The surface covered by the binder was a face of β-sheet on elongation factor 1-beta from Nitrososphaerota, where the strands displayed a tryptophan and several aliphatic side chains alongside polar and charged ones. The binder was a nanobody of 115 residues, numbered here sequentially along the chain and not by an antibody scheme. All structures and binding effects described here were computed, not measured.

Target sequence: MARVLLAVRIMPQDTETDLDALTSELRERLPQGFKLLSVNREAVAFGLMSLVAWFSVPEEEGVTERMESYLSSVKGIGEFNVEAMSRTSD

Starting nanobody: QLQLVESGGGLVQAGGSMRLSCAASRNIVNFIMGWHRQAPGKQRELVAKEFLKLLMYADSVKGRFTISRDNTKNTVYLQMNSLKVEDTAVYYCAAEDSDGGPTYWGQGTQVTVSS

Backbone model:
């Protein structure tokens, strides 16, 4: 019922990481109940791009662990950080 | 069954400002609202998108454009400042259902920036 929107910055493992493939993997491995609403690229430093992804996830206990497990399963991610959070039902 | 109608486009001099409006046919509280644009011969690109506290802008418009909404009027705005010739395009309003429903599009409004 209630959902949480998350803005997640995803840093590729290195500058050679294929961001199109990474985006495809994000969509393919998306857990049940999670939605990938938007993916945009942002320059972080010279020669390095990141992805900023908006997810919609159920507001439930354990969802943070599910997000971490999901992103850890995606090859090519070096690190990720939740930059913003908002509730759809509030 | 959500209809979107854009207005406010037209001709403006480089360096000028313009405000686009998007009137929705019903409540937009649970919609991710956004603006996209398409220049001749190019693919449609995201300009700005907003839901609750989440904001996203294309790098090319950051600091110059501001998206906002008035849920009581079912209306979304795009304030465009410091306009450049490169901003010339048809601008489209979009509404994405936050629960994974369909995306709705307006008919578009032409913005032409002259030098």
């Amino acid at each position: 019922m209630a959902r949480v929107l998350l803005a997640v910055r995803i840093m590729p493992q290195d500058t050679e990481t294929d961001l199109d493939a990474l985006t495809s993997e994000l969509r393919e491995r998306l857990p049940q109940g999670f939605k990938l609403l938007s993916v945009n690229r942002e320059a972080v430093a010279f020669g390095l791009m990141s992805l900023v992804a908006w997810f919609s996830v159920p507001e439930e206990e354990g969802v943070t662990e599910r997000m971490e497990s999901y992103l850890s399963s995606v090859k090519g991610i070096g690190e990720f950080n939740v930059e913003a959070m908002s509730r759809t039902s509030d | 069954q959500l209809q979107l109608v854009e207005s406010g486009g037209g001709l403006v001099q480089a360096g000028g400002s313009m405000r686009l409006s998007c009137a929705a046919s019903r409540n937009i509280v649970n919609f991710i609202m956004g603006w996209h644009r398409q220049a001749p011969g190019k693919q449609r690109e995201l300009v700005a998108k907003e839901f609750l506290k989440l904001l996203m802008y294309a790098d090319s418009v950051k600091g110059r454009f501001t998206i906002s909404r008035d849920n009581t009027k079912n209306t979304v705005y795009l304030q465009m400042n410091s306009l450049k010739v490169e901003d010339t395009a048809v601008y489209y309003c979009a509404a994405e259902d936050s629960d994974g429903g369909p995306t709705y599009w307006g008919q578009g409004t032409q913005v032409t920036v002259s030098s």

In the starting model, the nanobody's CDR2 supplied most of the contacts. K49 lay against target W54, F51 against target L5, L54 against target L5, W54 and A84, and M56 against target N40 and V52. In CDR1, I32 met target L37. Each trial made one mutation in the nanobody and was compared with the baseline, the best design up to that point.

In trial 1, S98Y was predicted to leave binding about unchanged. The CDR3 serine had no lasting contact, whereas tyrosine reached target L5 and L37 and hydrogen bonded to target S56. The added contacts brought no clear advantage, and serine was retained.

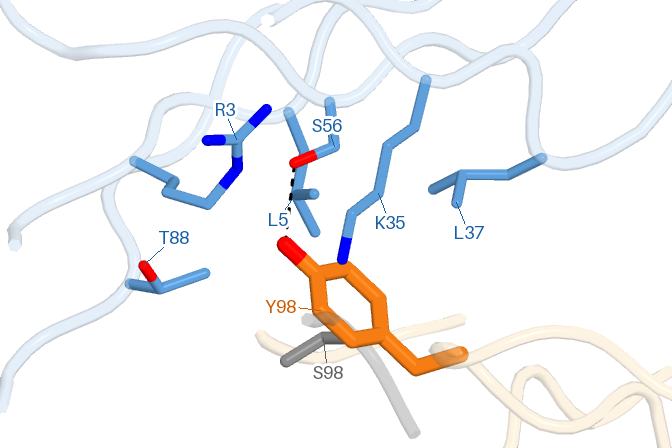
S98Y is shown with the old side chain in gray, the new one in orange, and target residues including L5, L37 and S56 in blue. Here and below, any dashes link polar atoms that lie close in one sampled model; only those that persist from model to model count as bonds in the text.

In trial 2, F51I made for a worse predicted binder. Phenylalanine had rested on target L5, but the isoleucine variant could not be placed reliably on the target. A flat aromatic ring may have covered this nonpolar patch better than a smaller, branched side chain. F51 stayed.

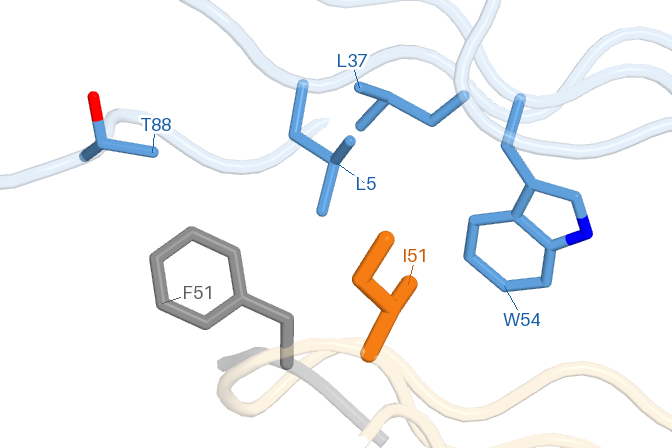
F51I is shown beside target L5, L37 and W54.

With K49W, in trial 3, the nanobody was predicted to rank below the baseline. Lysine had lain against target W54, and the variant's binding position was uncertain. The rigid indole was perhaps too bulky for a space that accepted a slender, flexible chain, and the mutation was dropped.

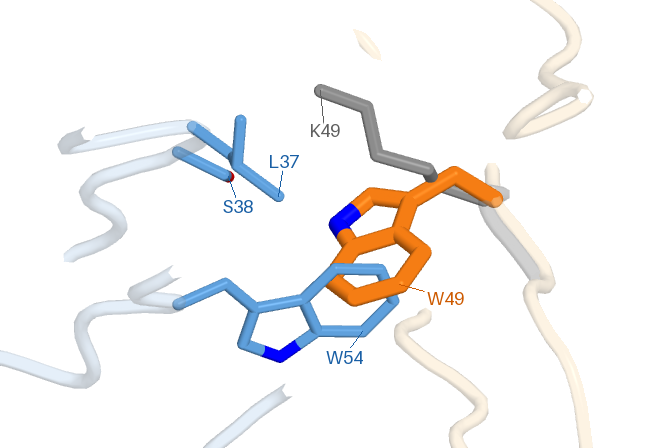
The K49W variant is laid onto the earlier design's pose, near target L37, S38 and W54.

With K53G in place, in trial 4, the nanobody was predicted to outperform the baseline. Both lysine and glycine only grazed target S86, but the neighboring CDR2 residue L52 gained a backbone hydrogen bond to that serine. Glycine permits backbone angles that other residues disfavor, so it may have let the loop settle against the strand. K53G was carried forward.

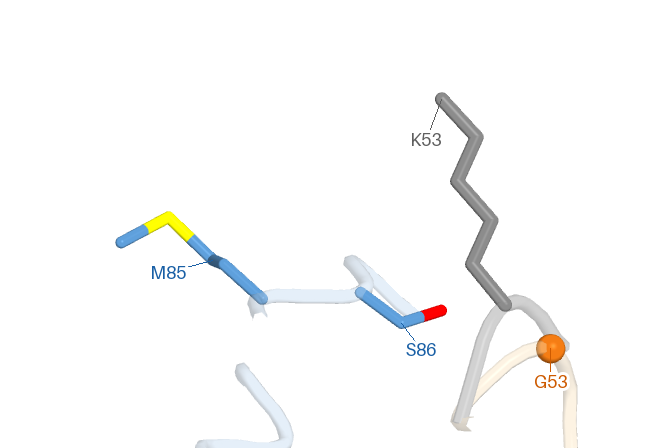
K53G is shown beside target M85 and S86.

The L54G variant of trial 5 showed far poorer computed binding. In the baseline, leucine sat among target L5, A7, W54 and A84, and without it no dependable pose emerged. Unlike the glycine one position earlier, this one removed a well-packed side chain and probably left a hydrophobic hollow empty. L54 was kept.

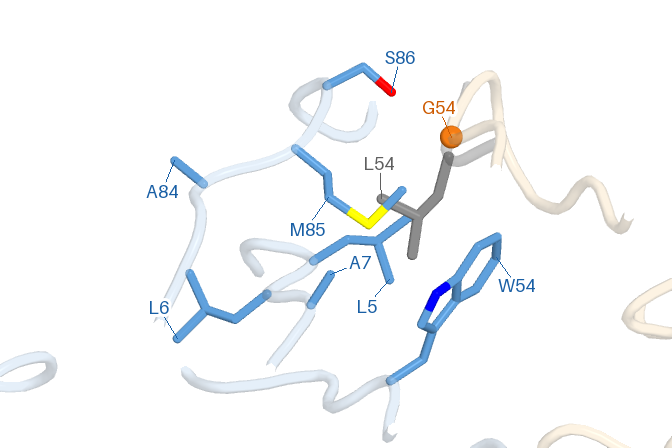
L54G is shown among target L5, A7, W54 and A84.

The I32L variant of trial 6 was predicted to bind the target far better. Both isomers touched target L37 and W54, but the interface shifted elsewhere. Framework residues H36 and E45 met target N40 and A43, respectively, and framework Q43 hydrogen bonded to target R41. Meanwhile, nanobody L52 lost its contact with target L5 and its bond to target S86, and nanobody L54 left target A7. Moving the side-chain branch away from the backbone may have allowed the whole domain to sit differently. I32L joined K53G in the baseline.

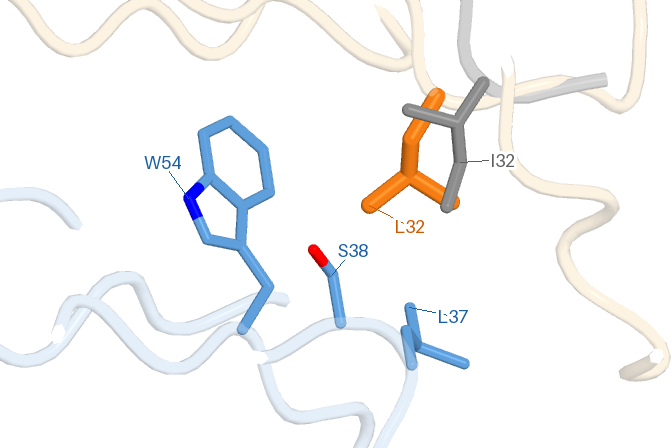
I32L is shown beside target L37, S38 and W54.

In trial 7, M56Q was predicted to weaken binding. Methionine had touched target R9, V52, W54 and E83. Glutamine kept the contacts with target V52 and W54 and hydrogen bonded to target E42 and W54. Nanobody L52 regained its earlier contacts, but the framework contacts from trial 6 disappeared. The new bonds may not have repaid the cost of taking an amide out of water, and the baseline stood.

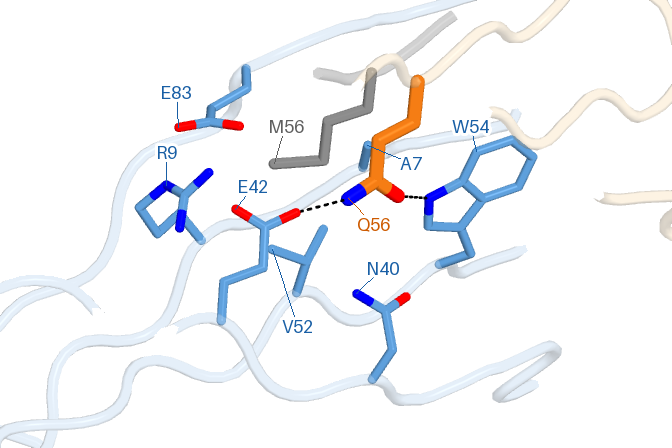
M56Q is shown among target R9, E42, V52, W54 and E83.

In trial 8, L52Y made for a far worse predicted binder. Like leucine, tyrosine leaned on target T88, and its backbone also bonded to target S86. However, the adjacent nanobody residue F51 lost touch with target L37. The larger side chain may have disturbed the loop, although these small changes hardly explained the size of the loss. L52 stayed.

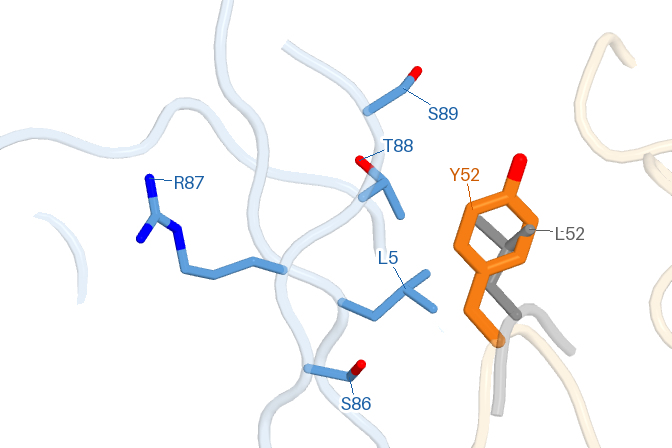
L52Y is shown beside target L5, S86 and T88.

With L54Q, in trial 9, the nanobody ranked below the baseline in predicted binding. Leucine had contacted target L5, W54, A84 and M85, and glutamine kept all but A84. Nanobody L46, F51 and D59 also lost contacts. A polar amide was probably a poor match for this largely nonpolar site, and it was not adopted.

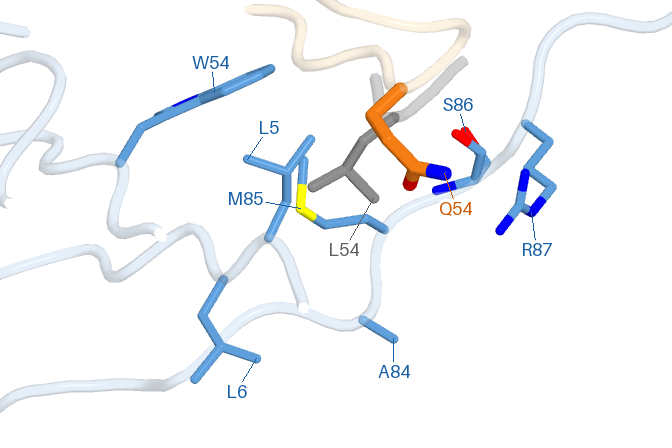
L54Q is shown among target L5, W54, A84 and M85.

With L54I in place, in trial 10, the nanobody was predicted to underperform the baseline. Isoleucine retained all of leucine's partners and added target S86, while nanobody F51 again parted from target L37. Together with the glycine and glutamine results, this suggested that the site favored leucine's shape as well as its hydrophobicity. Leucine remained.

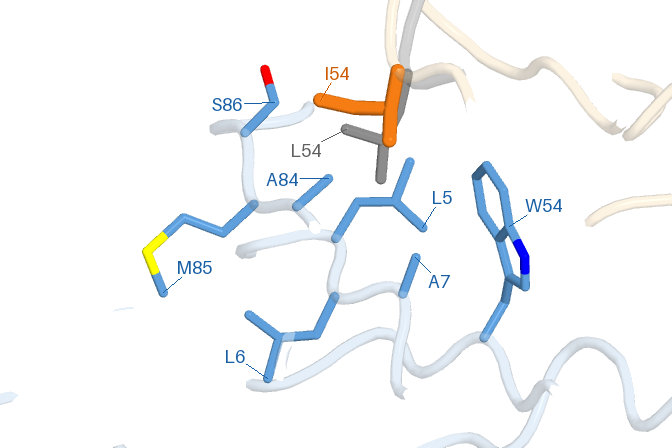
L54I is shown among target L5, W54, A84, M85 and S86.

The M56L variant of trial 11 showed poorer computed binding. Leucine kept methionine's contacts with target V52, W54 and E83 but exchanged target R9 for A7, and nanobody L52 lost target T88. Nonpolar character alone was apparently insufficient here, perhaps because leucine has a shorter reach. The mutation was set aside.

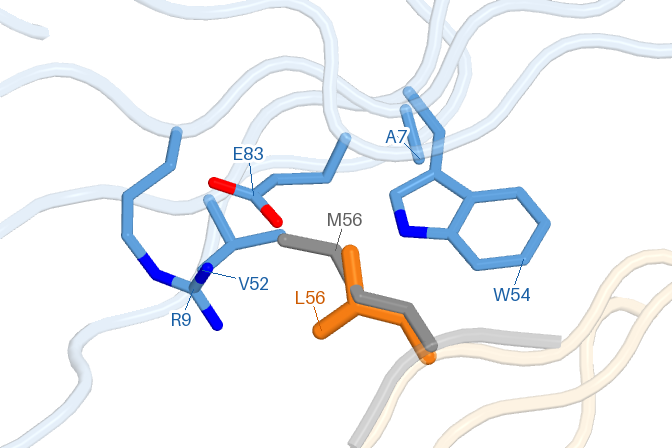
M56L is shown among target A7, R9, V52, W54 and E83.

The L32V variant of trial 12 was predicted to bind far worse. Valine still touched target L37 and W54 and added target S38, but the framework contacts of H36, Q43 and E45 were lost. New packing by nanobody L52 and M56 did not compensate. Valine and isoleucine both branch at the β-carbon, which supported the inference that leucine's more distant branch seated the nanobody better. L32 was retained.

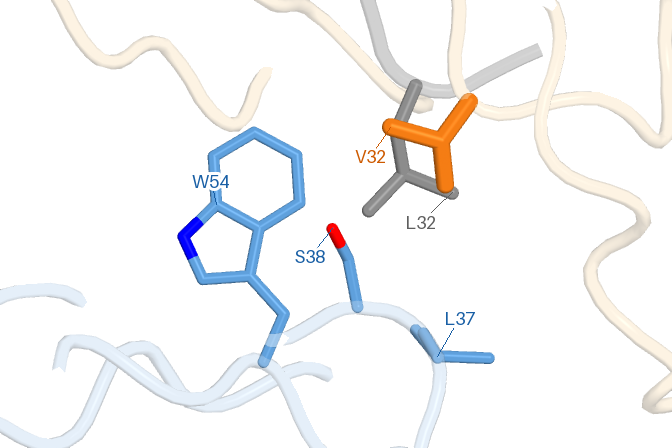
L32V is shown beside target L37, S38 and W54.

In trial 13, G101R was predicted to weaken binding greatly. Neither residue at this CDR3 position held a persistent contact with the target, so the contacts offered no explanation. The loop may have depended on glycine's small size or flexibility, and G101 stayed.

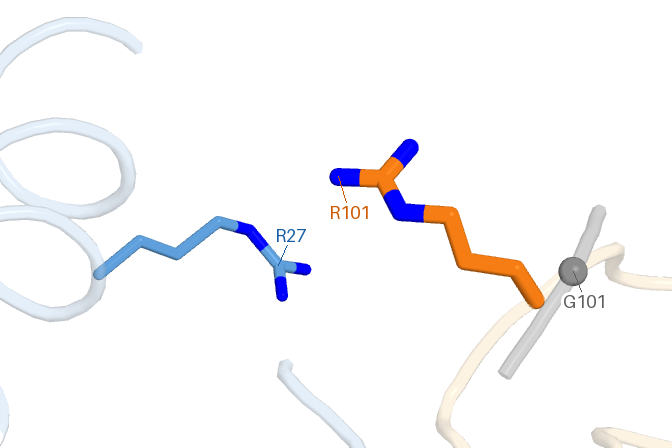
G101R is shown with target R27.

In trial 14, K49D made for a worse predicted binder. In this baseline, lysine lay along target W54 and hydrogen bonded to target S38 and N40. Aspartate touched and bonded to target W54 but lost both of lysine's bonds, and nanobody L32 and L46 parted from target L37 and N40, respectively. Aspartate was probably too short, and its carboxylate could not replace lysine as a hydrogen bond donor. K49 was kept.

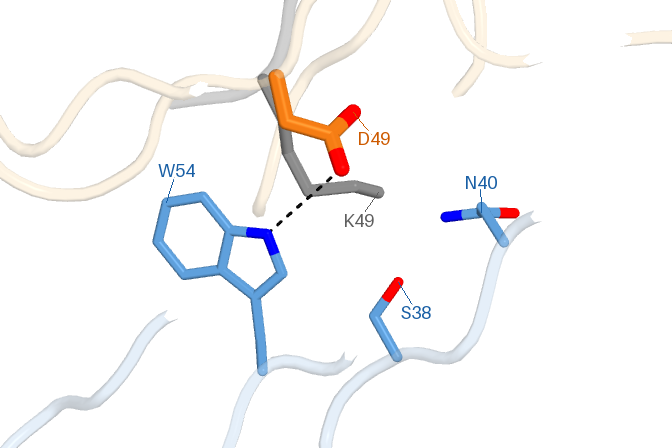
K49D is shown beside target S38, N40 and W54.

With M56W, in trial 15, the nanobody ranked above the baseline in predicted binding. Tryptophan preserved the packing against target V52 and W54, met target E42 in place of R9, and hydrogen bonded to target E83, although nanobody D59 lost a backbone hydrogen bond to target E42. The indole offered both a broad nonpolar face and a hydrogen bond donor, a pairing that neither glutamine nor leucine supplied and that may have suited this mixed surface. M56W entered the baseline.

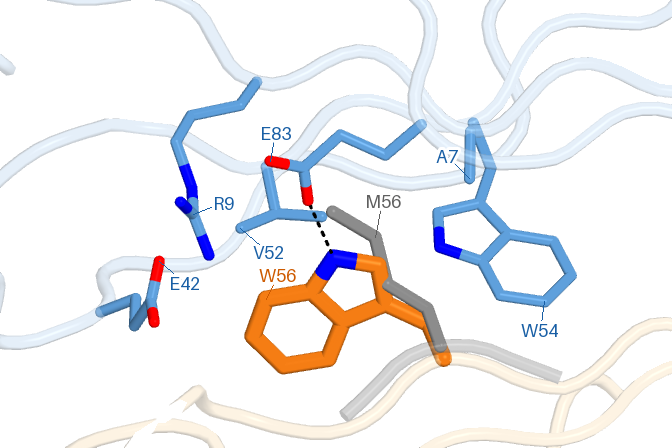
M56W is shown among target E42, V52, W54 and E83.

With S98T in place, in trial 16, the nanobody was predicted to fall far short of the baseline. Serine had only brushed target L37, whereas threonine pressed against it, and framework E45 lost target A43. Because the larger tyrosine had been tolerated in the starting design, β-branching or the altered interface seemed a likelier cause than bulk alone. S98 was retained.

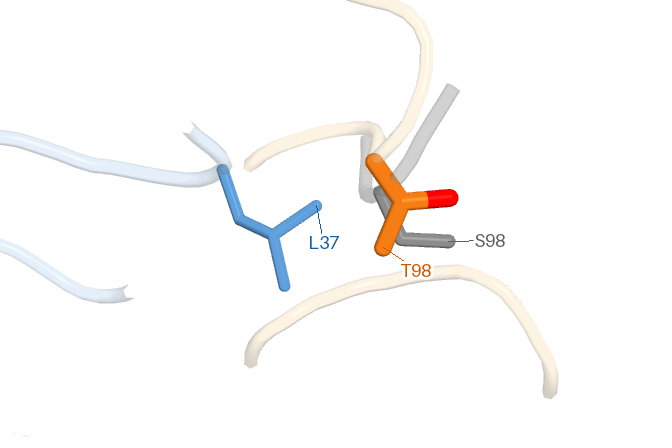
S98T is shown beside target L37.

The best design of the series therefore carried I32L, K53G and M56W. It was predicted to bind far better than the starting nanobody, and its interface was modelled with confidence.

Final nanobody: QLQLVESGGGLVQAGGSMRLSCAASRNIVNFLMGWHRQAPGKQRELVAKEFLGLLWYADSVKGRFTISRDNTKNTVYLQMNSLKVEDTAVYYCAAEDSDGGPTYWGQGTQVTVSS

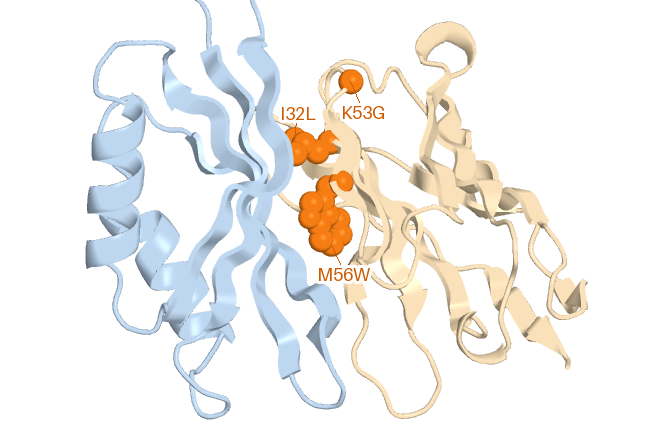
The whole final complex is shown with the target in pale blue, the nanobody in pale orange, and the side chains that differ from the start as orange spheres.

Overall, the predictions favored a binder that covered the target's hydrophobic L5, L37 and W54 with closely fitted side chains: leucine at nanobody positions 32 and 54, and phenylalanine at 51. Beside that patch, they favored residues able both to pack and to donate hydrogen bonds, with lysine at 49 reaching target S38 and N40, and tryptophan at 56 reaching target E83. Glycine was preferred to a long basic residue at nanobody positions 53 and 101. The framework extended the modelled interface along target N40, R41 and A43 and formed a salt bridge from D59 to target R9, although these framework positions were never varied.

The changes to avoid in the binder, by the same predictions, were β-branched residues at 32, 51, 54 and 98, glycine or glutamine at 54, glutamine or leucine at 56, tyrosine at 52, and tryptophan or aspartate at 49. On this sheet, the shape of a side chain and its effect on neighboring contacts appeared to matter more than simply touching additional target residues.